# Fitting a nanobody to a strand of phenol hydroxylase P0

An exposed protein strand poses a mixed chemical problem. Its backbone offers hydrogen bonds that need precise geometry, while oily and charged side chains sit side by side, and covering the oily ones can cut the charged ones off from water. Here a nanobody faces such a site on the bacterial phenol hydroxylase P0 protein. All structures and outcomes below come from computer prediction, not from laboratory measurement.

Target sequence: MNMQTTAPARFVKYVRVRSEPDARFVEFDFAINDPSLFVELIMPKDCFDVFCRRNEVVYMTEEQAEKNDEEAAKWRYGTEAELR

Starting nanobody: QVQLQESGGGLVQAGGSLRLSCAASGRIDENYIMGWFRQAPGKEREFVAAIMLSDGSTKYVDSVKGRFTISRDNSKNTVYLEMNSLKPEDTAVYYCGAGVFLPLGGSAPSDDTYWGQGTQVTVSS

In silico complex, binder last:
């Protein structure tokens, strides 16, 4: 009996790791609610694991990551770098 | 609270060298990373280099690899950026940043990220 009749609004925090699995600096995309509106961050590996637990992150799906990559490639050839 | 102060900027001819310093006042967590960023007129701030205070691991943007070196002093309160073989496209205001994470793009600061006021580097042809 943990289902609510009306789902409350909440923020979903997405991550996508871009760095090598054994990298000391973890490079990742971070977004709130909309995975396409991400910022790129770096963080020490030990701190990244804590960050992910503290923020209860959701990893981006392969589809979300692919959509982001397609959009970035389109703008990289004809416009300025993404930032929002 | 942490305050960051950059120094060492100036005017230099292409091919020349400069050494930037970033001194932290206050306590710096050993788990912090410190880094250098730059912003040219009309452009977004971009990542240049970072160093992990705990073990000295470094990361550079591709355009400066082999030319720039980030380092730290033994106290871990001062970080340096040794810039060699400077090019006119390196002209920018250089900012020091510190925190548990750093942005790779031109993101706004957060509560966990501290920024200096910047030091101008101008490379003439």
């Amino acid at each position: 009996m943990n289902m609510q009749t009306t789902a409350p609004a909440r923020f979903v925090k997405y991550v996508r790791v871009r760095s090598e699995p054994d990298a000391r600096f973890v490079e990742f995309d971070f977004a709130i609610n909309d995975p396409s509106l991400f910022v790129e961050l770096i963080m020490p590996k030990d701190c990244f694991d804590v960050f992910c637990r503290r923020n209860e992150v959701v990893y981006m799906t392969e589809e979300q990551a692919e959509k982001n990559d397609e959009e970035a490639a389109k703008w990289r050839y004809g416009t300025e770098a993404e930032l929002r | 609270q942490v305050q960051l102060q950059e120094s060492g900027g100036g005017l230099v001819q292409a091919g020349g060298s400069l050494r930037l310093s970033c001194a932290a006042s206050g306590r710096i967590d050993e788990n912090y990373i410190m880094g250098w960023f730059r912003q040219a007129p009309g452009k977004e701030r971009e990542f240049v280099a970072a160093i992990m205070l705990s073990d000295g691991s470094t990361k550079y943007v591709d355009s400066v690899k082999g030319r720039f070196t980030i380092s730290r002093d033994n106290s871990k309160n001062t970080v340096y950026l040794e810039m060699n073989s400077l090019k006119p496209e390196d002209t920018a205001v250089y900012y020091c940043g510190a925190g548990v994470f750093l942005p790779l793009g031109g993101s706004a600061p957060s509560d966990d990220t501290y920024w200096g006021q910047g030091t101008q580097v101008t490379v003439s042809s």

Numbering runs sequentially along each chain and follows no antibody scheme. The site centres on target residues Val39 to Pro44, with Arg24, Phe25 and Glu27 alongside. All of the nanobody's binding loops, CDR1, CDR2 and CDR3, reach it. Each mutant is made from, and compared with, the current lead, meaning the best design so far.

## Ile33 to Leu and Gly105 to Arg

Ile33 in CDR1 rests against target Phe25, Ile42, Met43 and Pro44, while Gly105 in CDR3 only grazes target Glu40. The pair of swaps is predicted to be beneficial, and this mutant becomes the current lead.

Leu33 keeps the same partners, and Arg105 forms a salt bridge with target Glu40. That charge pairing is a plausible source of the gain, although neither swap is tested alone.

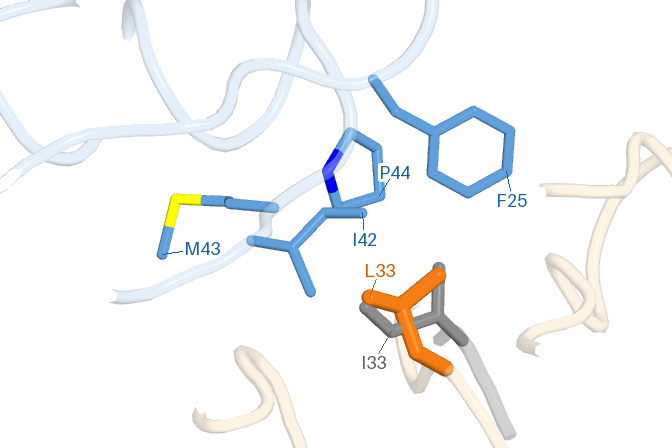
Ile33 to Leu, with the old side chain in gray, the new one in orange and target Phe25, Ile42, Met43 and Pro44 in blue. In every panel, a dashed line is a polar contact in that particular model; the description keeps to bonds found in a majority of the models.

## Leu102 to Asn

Leu102 in CDR3 shares a backbone hydrogen bond with target Ile42. With Asn here, predicted binding is greatly reduced, and the swap is dropped.

The mutant cannot be placed reliably on the target. Asn has the same backbone groups as Leu, so the oily side chain may help to seat the loop or shield the bond from water.

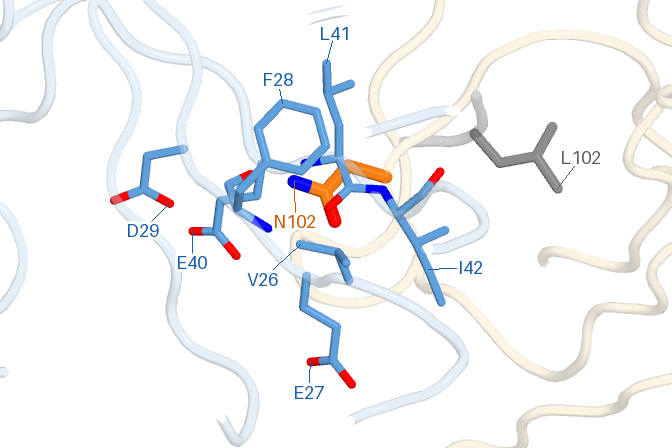
Leu102 to Asn, laid onto the earlier design's pose, near target Val26 to Asp29 and Glu40 to Ile42.

## Asn31 to Lys, Val100 to Tyr and Ala108 to Gly

Asn31 in CDR1 brushes target Cys47. In CDR3, Val100 lightly touches target Met43 and Pro44, and Ala108 has no lasting contact. The mutant comes out ahead in the prediction, and all three swaps are carried forward.

Lys31 skims target Pro44 and Cys47, Tyr100 stays as peripheral as Val, and Gly108 finds no steady partner. These contacts do not explain the gain.

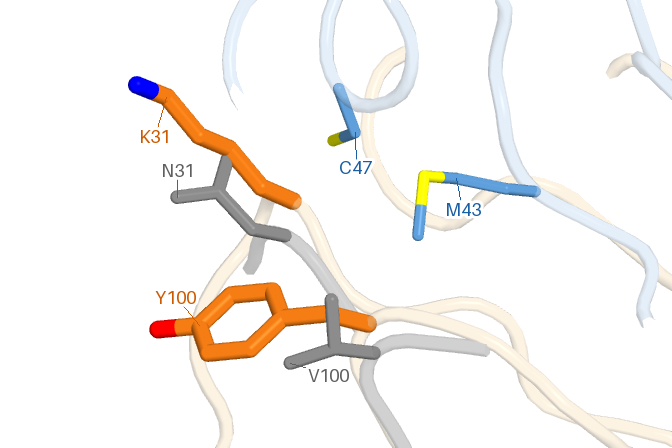
Val100 to Tyr and Asn31 to Lys, with target Met43 and Cys47.

## Leu104 to Phe

Leu104 in CDR3 lies against target Glu27, Glu40, Leu41 and Ile42, and its backbone hydrogen-bonds to that of Glu40. The swap is computed to be unfavorable, so Leu stays.

Phe104 retains all of these contacts, leaving no obvious cause. A flat, rigid ring may simply fit this spot less well than a smaller, branched side chain.

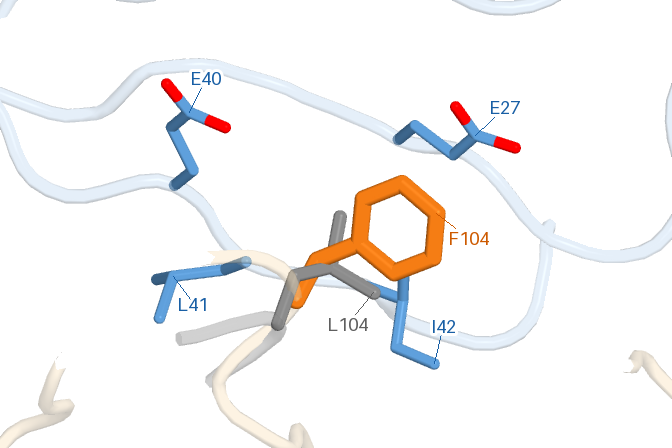
Leu104 to Phe among target Glu27, Glu40, Leu41 and Ile42.

## Leu33 to Asp and Ala50 to Leu

Leu33 covers target Phe25, Ile42, Met43 and Pro44, and Ala50 in CDR2 just reaches the same Phe25. This mutant falls far behind the current lead in the prediction.

No dependable model of the complex emerges. Burying the charge of Asp against an oily patch would be costly, but crowding by the larger Leu50 could also contribute.

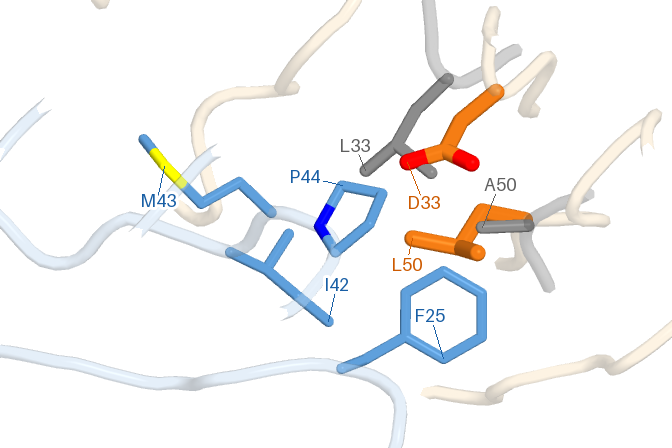
Leu33 to Asp and Ala50 to Leu, with target Phe25, Ile42, Met43 and Pro44.

## Met52 to Phe, Ser57 to Trp and Leu102 to Trp

In CDR2, Met52 contacts target Arg24, Phe25 and Pro44, and Ser57 meets target Phe25. Leu102 makes its backbone bond to target Ile42. Together the swaps are predicted to be strongly deleterious, and none is kept.

The binding geometry becomes uncertain. So much added aromatic bulk probably overfills the interface, though no single swap can be blamed.

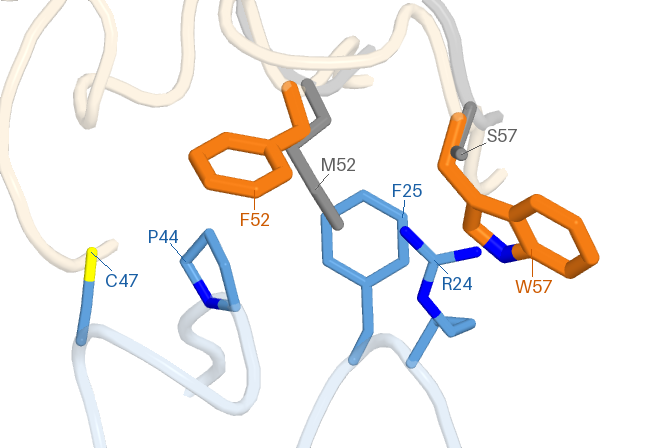
Met52 to Phe and Ser57 to Trp, with target Arg24, Phe25, Pro44 and Cys47.

## Leu102 to Phe and Leu104 to Tyr

These CDR3 leucines make the backbone bonds to target Ile42 and Glu40, and Leu104 also nestles against target Glu27 and Leu41. Predicted binding is sharply reduced, and the current lead stands.

The mutant has no trustworthy position on the target. Backbone pairing needs a close approach, which larger rings at both positions may prevent.

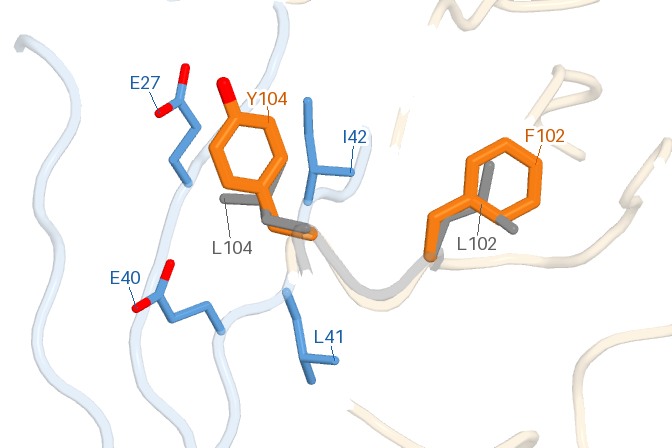
Leu104 to Tyr and Leu102 to Phe, with target Glu27, Glu40, Leu41 and Ile42.

## Lys59 to Met, Pro103 to Ile and Pro109 to Ile

Lys59 in CDR2 leans on target Phe25 and forms a salt bridge with target Glu27. In CDR3, both prolines graze target Leu41, and Pro103 also skims target Glu40. The combination is computed to be unfavorable and is set aside.

Met59 touches target Phe25 and Ile42, Ile103 meets target Leu41, and Ile109 reaches target Phe30 and Val39. The lost salt bridge, or a loop loosened by losing its prolines, may outweigh this added oily contact.

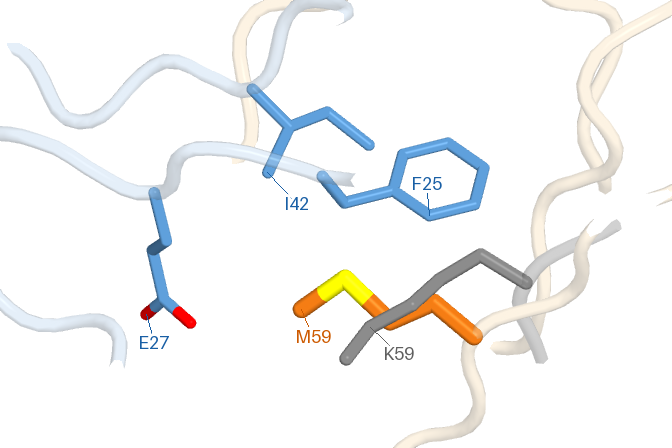
Lys59 to Met beside target Phe25, Glu27 and Ile42.

## Tyr100 to Met

Tyr100 makes only glancing contact with target Met43 and Pro44. The mutant comes out behind in the prediction, so Tyr is retained.

Met100 touches the same residues just as lightly, and the contacts offer no explanation. The ring might instead support the shape of CDR3.

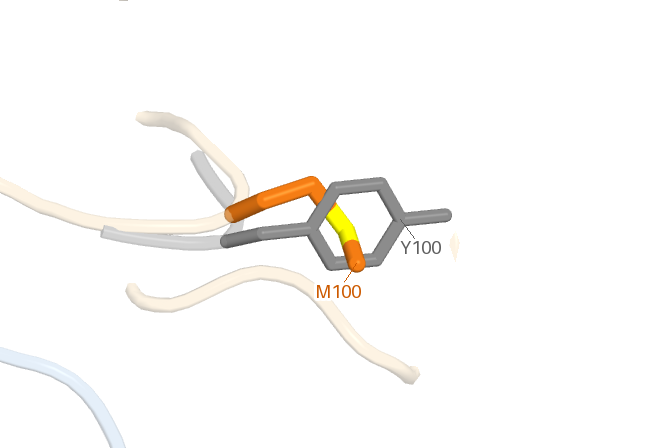
Tyr100 to Met, with no target residue close enough to be drawn.

## Leu33 to Met

Leu33 sits on the patch formed by target Phe25, Ile42, Met43 and Pro44. Replacing it with Met is predicted to be deleterious, and the current lead is unchanged.

Met33 loses contact with target Met43, and binder Met52 loses target Arg24. Both Leu and Met are oily, which suggests that shape matters here too.

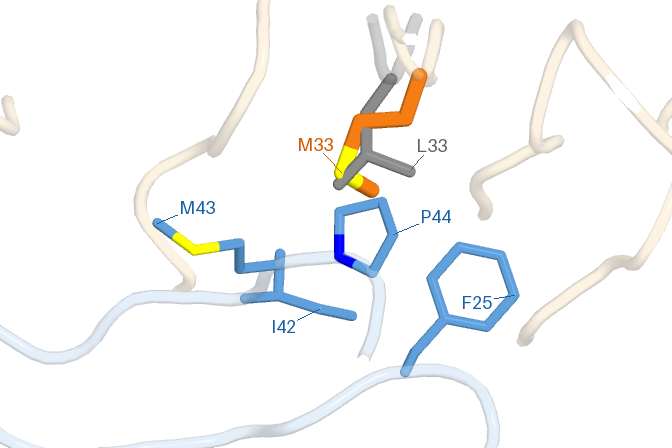
Leu33 to Met against target Phe25, Ile42, Met43 and Pro44.

## Leu33 to Tyr and Phe101 to Tyr

Leu33 occupies that same patch, while Phe101 in CDR3 presses on target Leu41 and Met43. The mutant is computed to be highly unfavorable and is discarded.

The prediction settles on no reliable arrangement. Tyr may be too large at position 33, or either new hydroxyl may be buried without a hydrogen-bond partner.

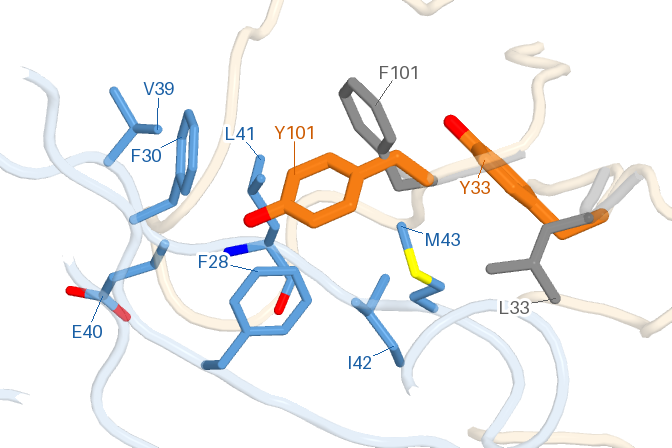
Phe101 to Tyr and Leu33 to Tyr, laid onto the earlier design's pose, with target Phe28, Phe30 and Val39 to Met43.

## Leu33 to Phe

Here Leu33, with its contacts to target Phe25, Ile42, Met43 and Pro44, is the only residue changed. Predicted binding is reduced, and Leu remains.

Phe33 misses target Met43, and binder Phe101 loses its hold on target Leu41, while contacts in CDR2 rearrange. The larger ring appears to displace its neighbours.

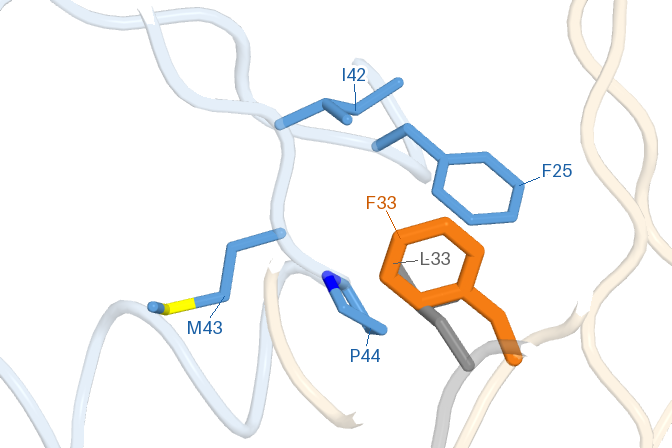
Leu33 to Phe against target Phe25, Ile42, Met43 and Pro44.

## Met52 to Ile

Met52 in CDR2 lies across target Arg24, Phe25 and Pro44. With Ile, predicted binding is improved, and the mutant becomes the current lead.

Ile52 keeps the same partners. Binder Lys59 now also rests against target Glu27, while binder Leu33 loses target Phe25. A branched side chain with less freedom to lose on binding may cover this surface at a lower cost.

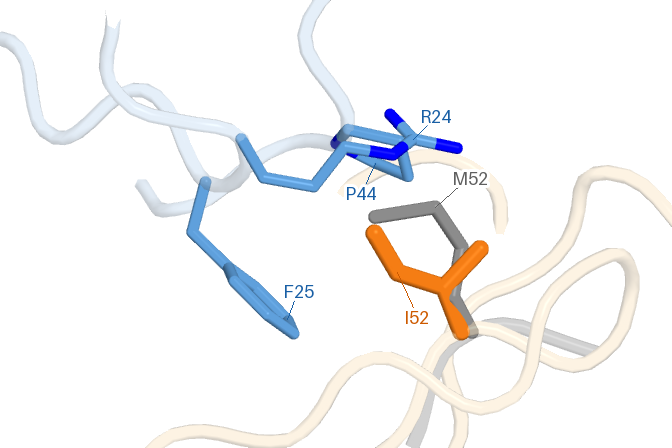
Met52 to Ile beside target Arg24, Phe25 and Pro44.

## Lys59 to Val and Arg105 to Tyr

Lys59 touches target Phe25 and Ile42 and pairs with target Glu27, while Arg105 pairs with target Glu40. The swaps are predicted to be deleterious, and neither is adopted.

Val59 keeps the oily contacts and Tyr105 lies against target Glu40, but both salt bridges are gone. Packing alone seems a poor substitute for complementary charge, although the two effects cannot be separated.

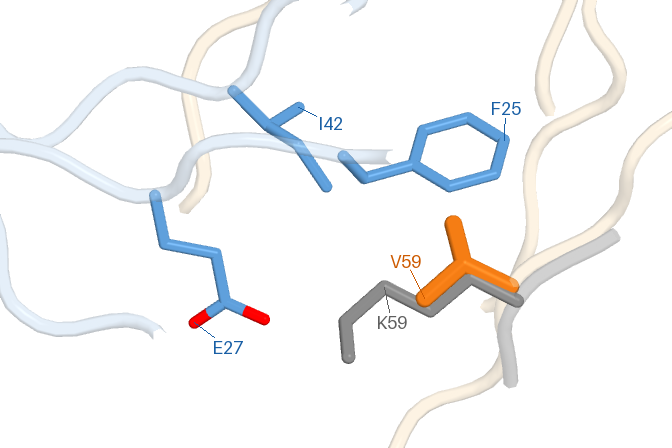
Lys59 to Val beside target Phe25, Glu27 and Ile42.

## Leu102 to Phe

Leu102 supplies the backbone hydrogen bond to target Ile42. With Phe as the only swap, the mutant comes out behind the current lead in the prediction.

The bond survives, but nearby contacts shift: framework Phe47 of the binder loses target Ile42, and binder Leu33 loses target Met43 while regaining Phe25. The ring probably disturbs the surrounding fit.

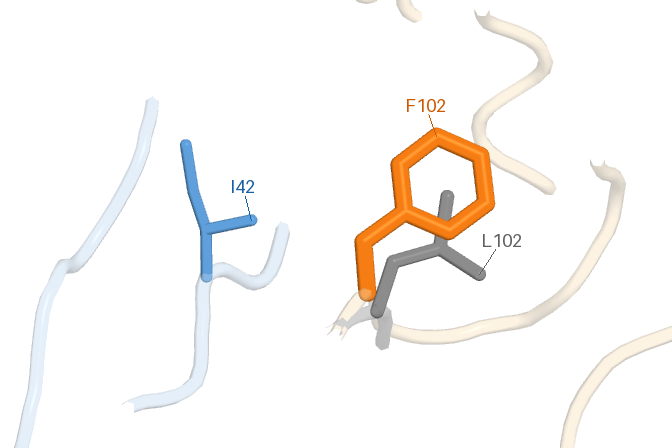
Leu102 to Phe next to target Ile42.

## Ser57 to Phe and Lys59 to Ala

Both CDR2 residues touch target Phe25, and Lys59 also contacts target Ile42 and bridges to target Glu27. Predicted binding is greatly reduced, so the current lead stays.

Phe57 reaches target Arg24 and Phe25, while binder Ile52 loses that Arg24. Ala59 holds only target Phe25. The missing salt bridge is a likely cost, perhaps compounded by crowding from the new ring.

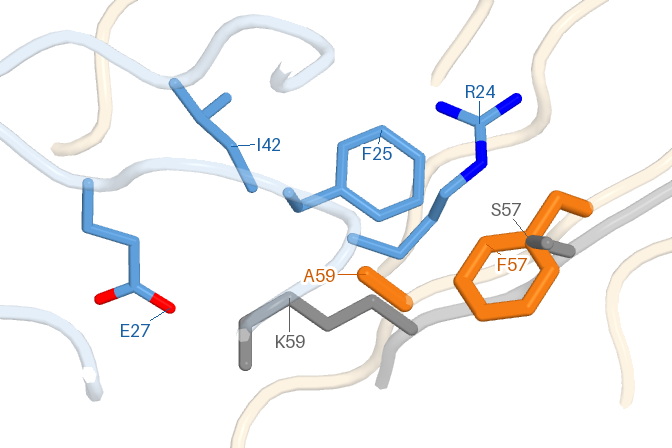
Lys59 to Ala and Ser57 to Phe, with target Arg24, Phe25, Glu27 and Ile42.

## The resulting design and what the target wants

The best design carries Asn31 to Lys, Ile33 to Leu, Met52 to Ile, Val100 to Tyr, Gly105 to Arg and Ala108 to Gly. It comes out far ahead of the start in the prediction, with a confidently modelled interface.

Final nanobody: QVQLQESGGGLVQAGGSLRLSCAASGRIDEKYLMGWFRQAPGKEREFVAAIILSDGSTKYVDSVKGRFTISRDNSKNTVYLEMNSLKPEDTAVYYCGAGYFLPLRGSGPSDDTYWGQGTQVTVSS

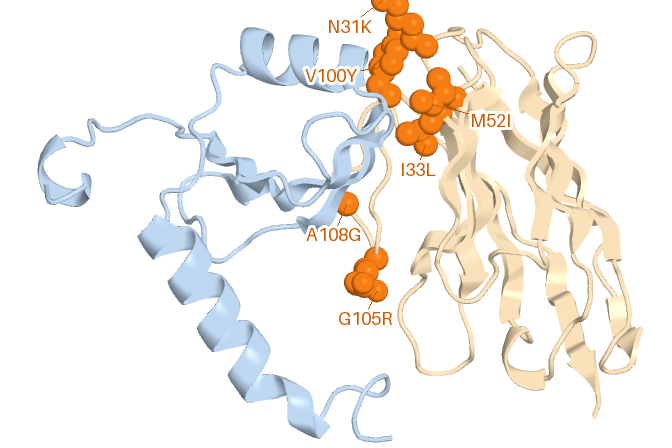
The whole final complex, with the target in pale blue, the binder in pale orange and side chains that differ from the start as orange spheres.

The predictions favor a CDR3 that pairs with the target's backbone at Ile42 and Glu40 through binder Leu102 and Leu104. Around the target's oily Phe25, Ile42, Met43 and Pro44, they favor medium-sized, branched side chains, namely Leu at binder position 33 and Ile at 52. Binder Phe47, Ser57 and Phe101 complete the packing, and Tyr is preferred to Met at 100 despite little direct contact.

At the edges, the favored design matches charges: binder Asp55 with target Arg24, binder Lys59 with target Glu27, and binder Arg105 with target Glu40. None of these pairs is tested in isolation, but every mutant lacking Lys59 falls behind.

The predictions argue against aromatic rings at binder positions 33, 102 and 104, against Met at 33 and Asn at 102, and probably against a charge at 33. They favor a close fit with the salt bridges intact over extra bulk or extra oily contact.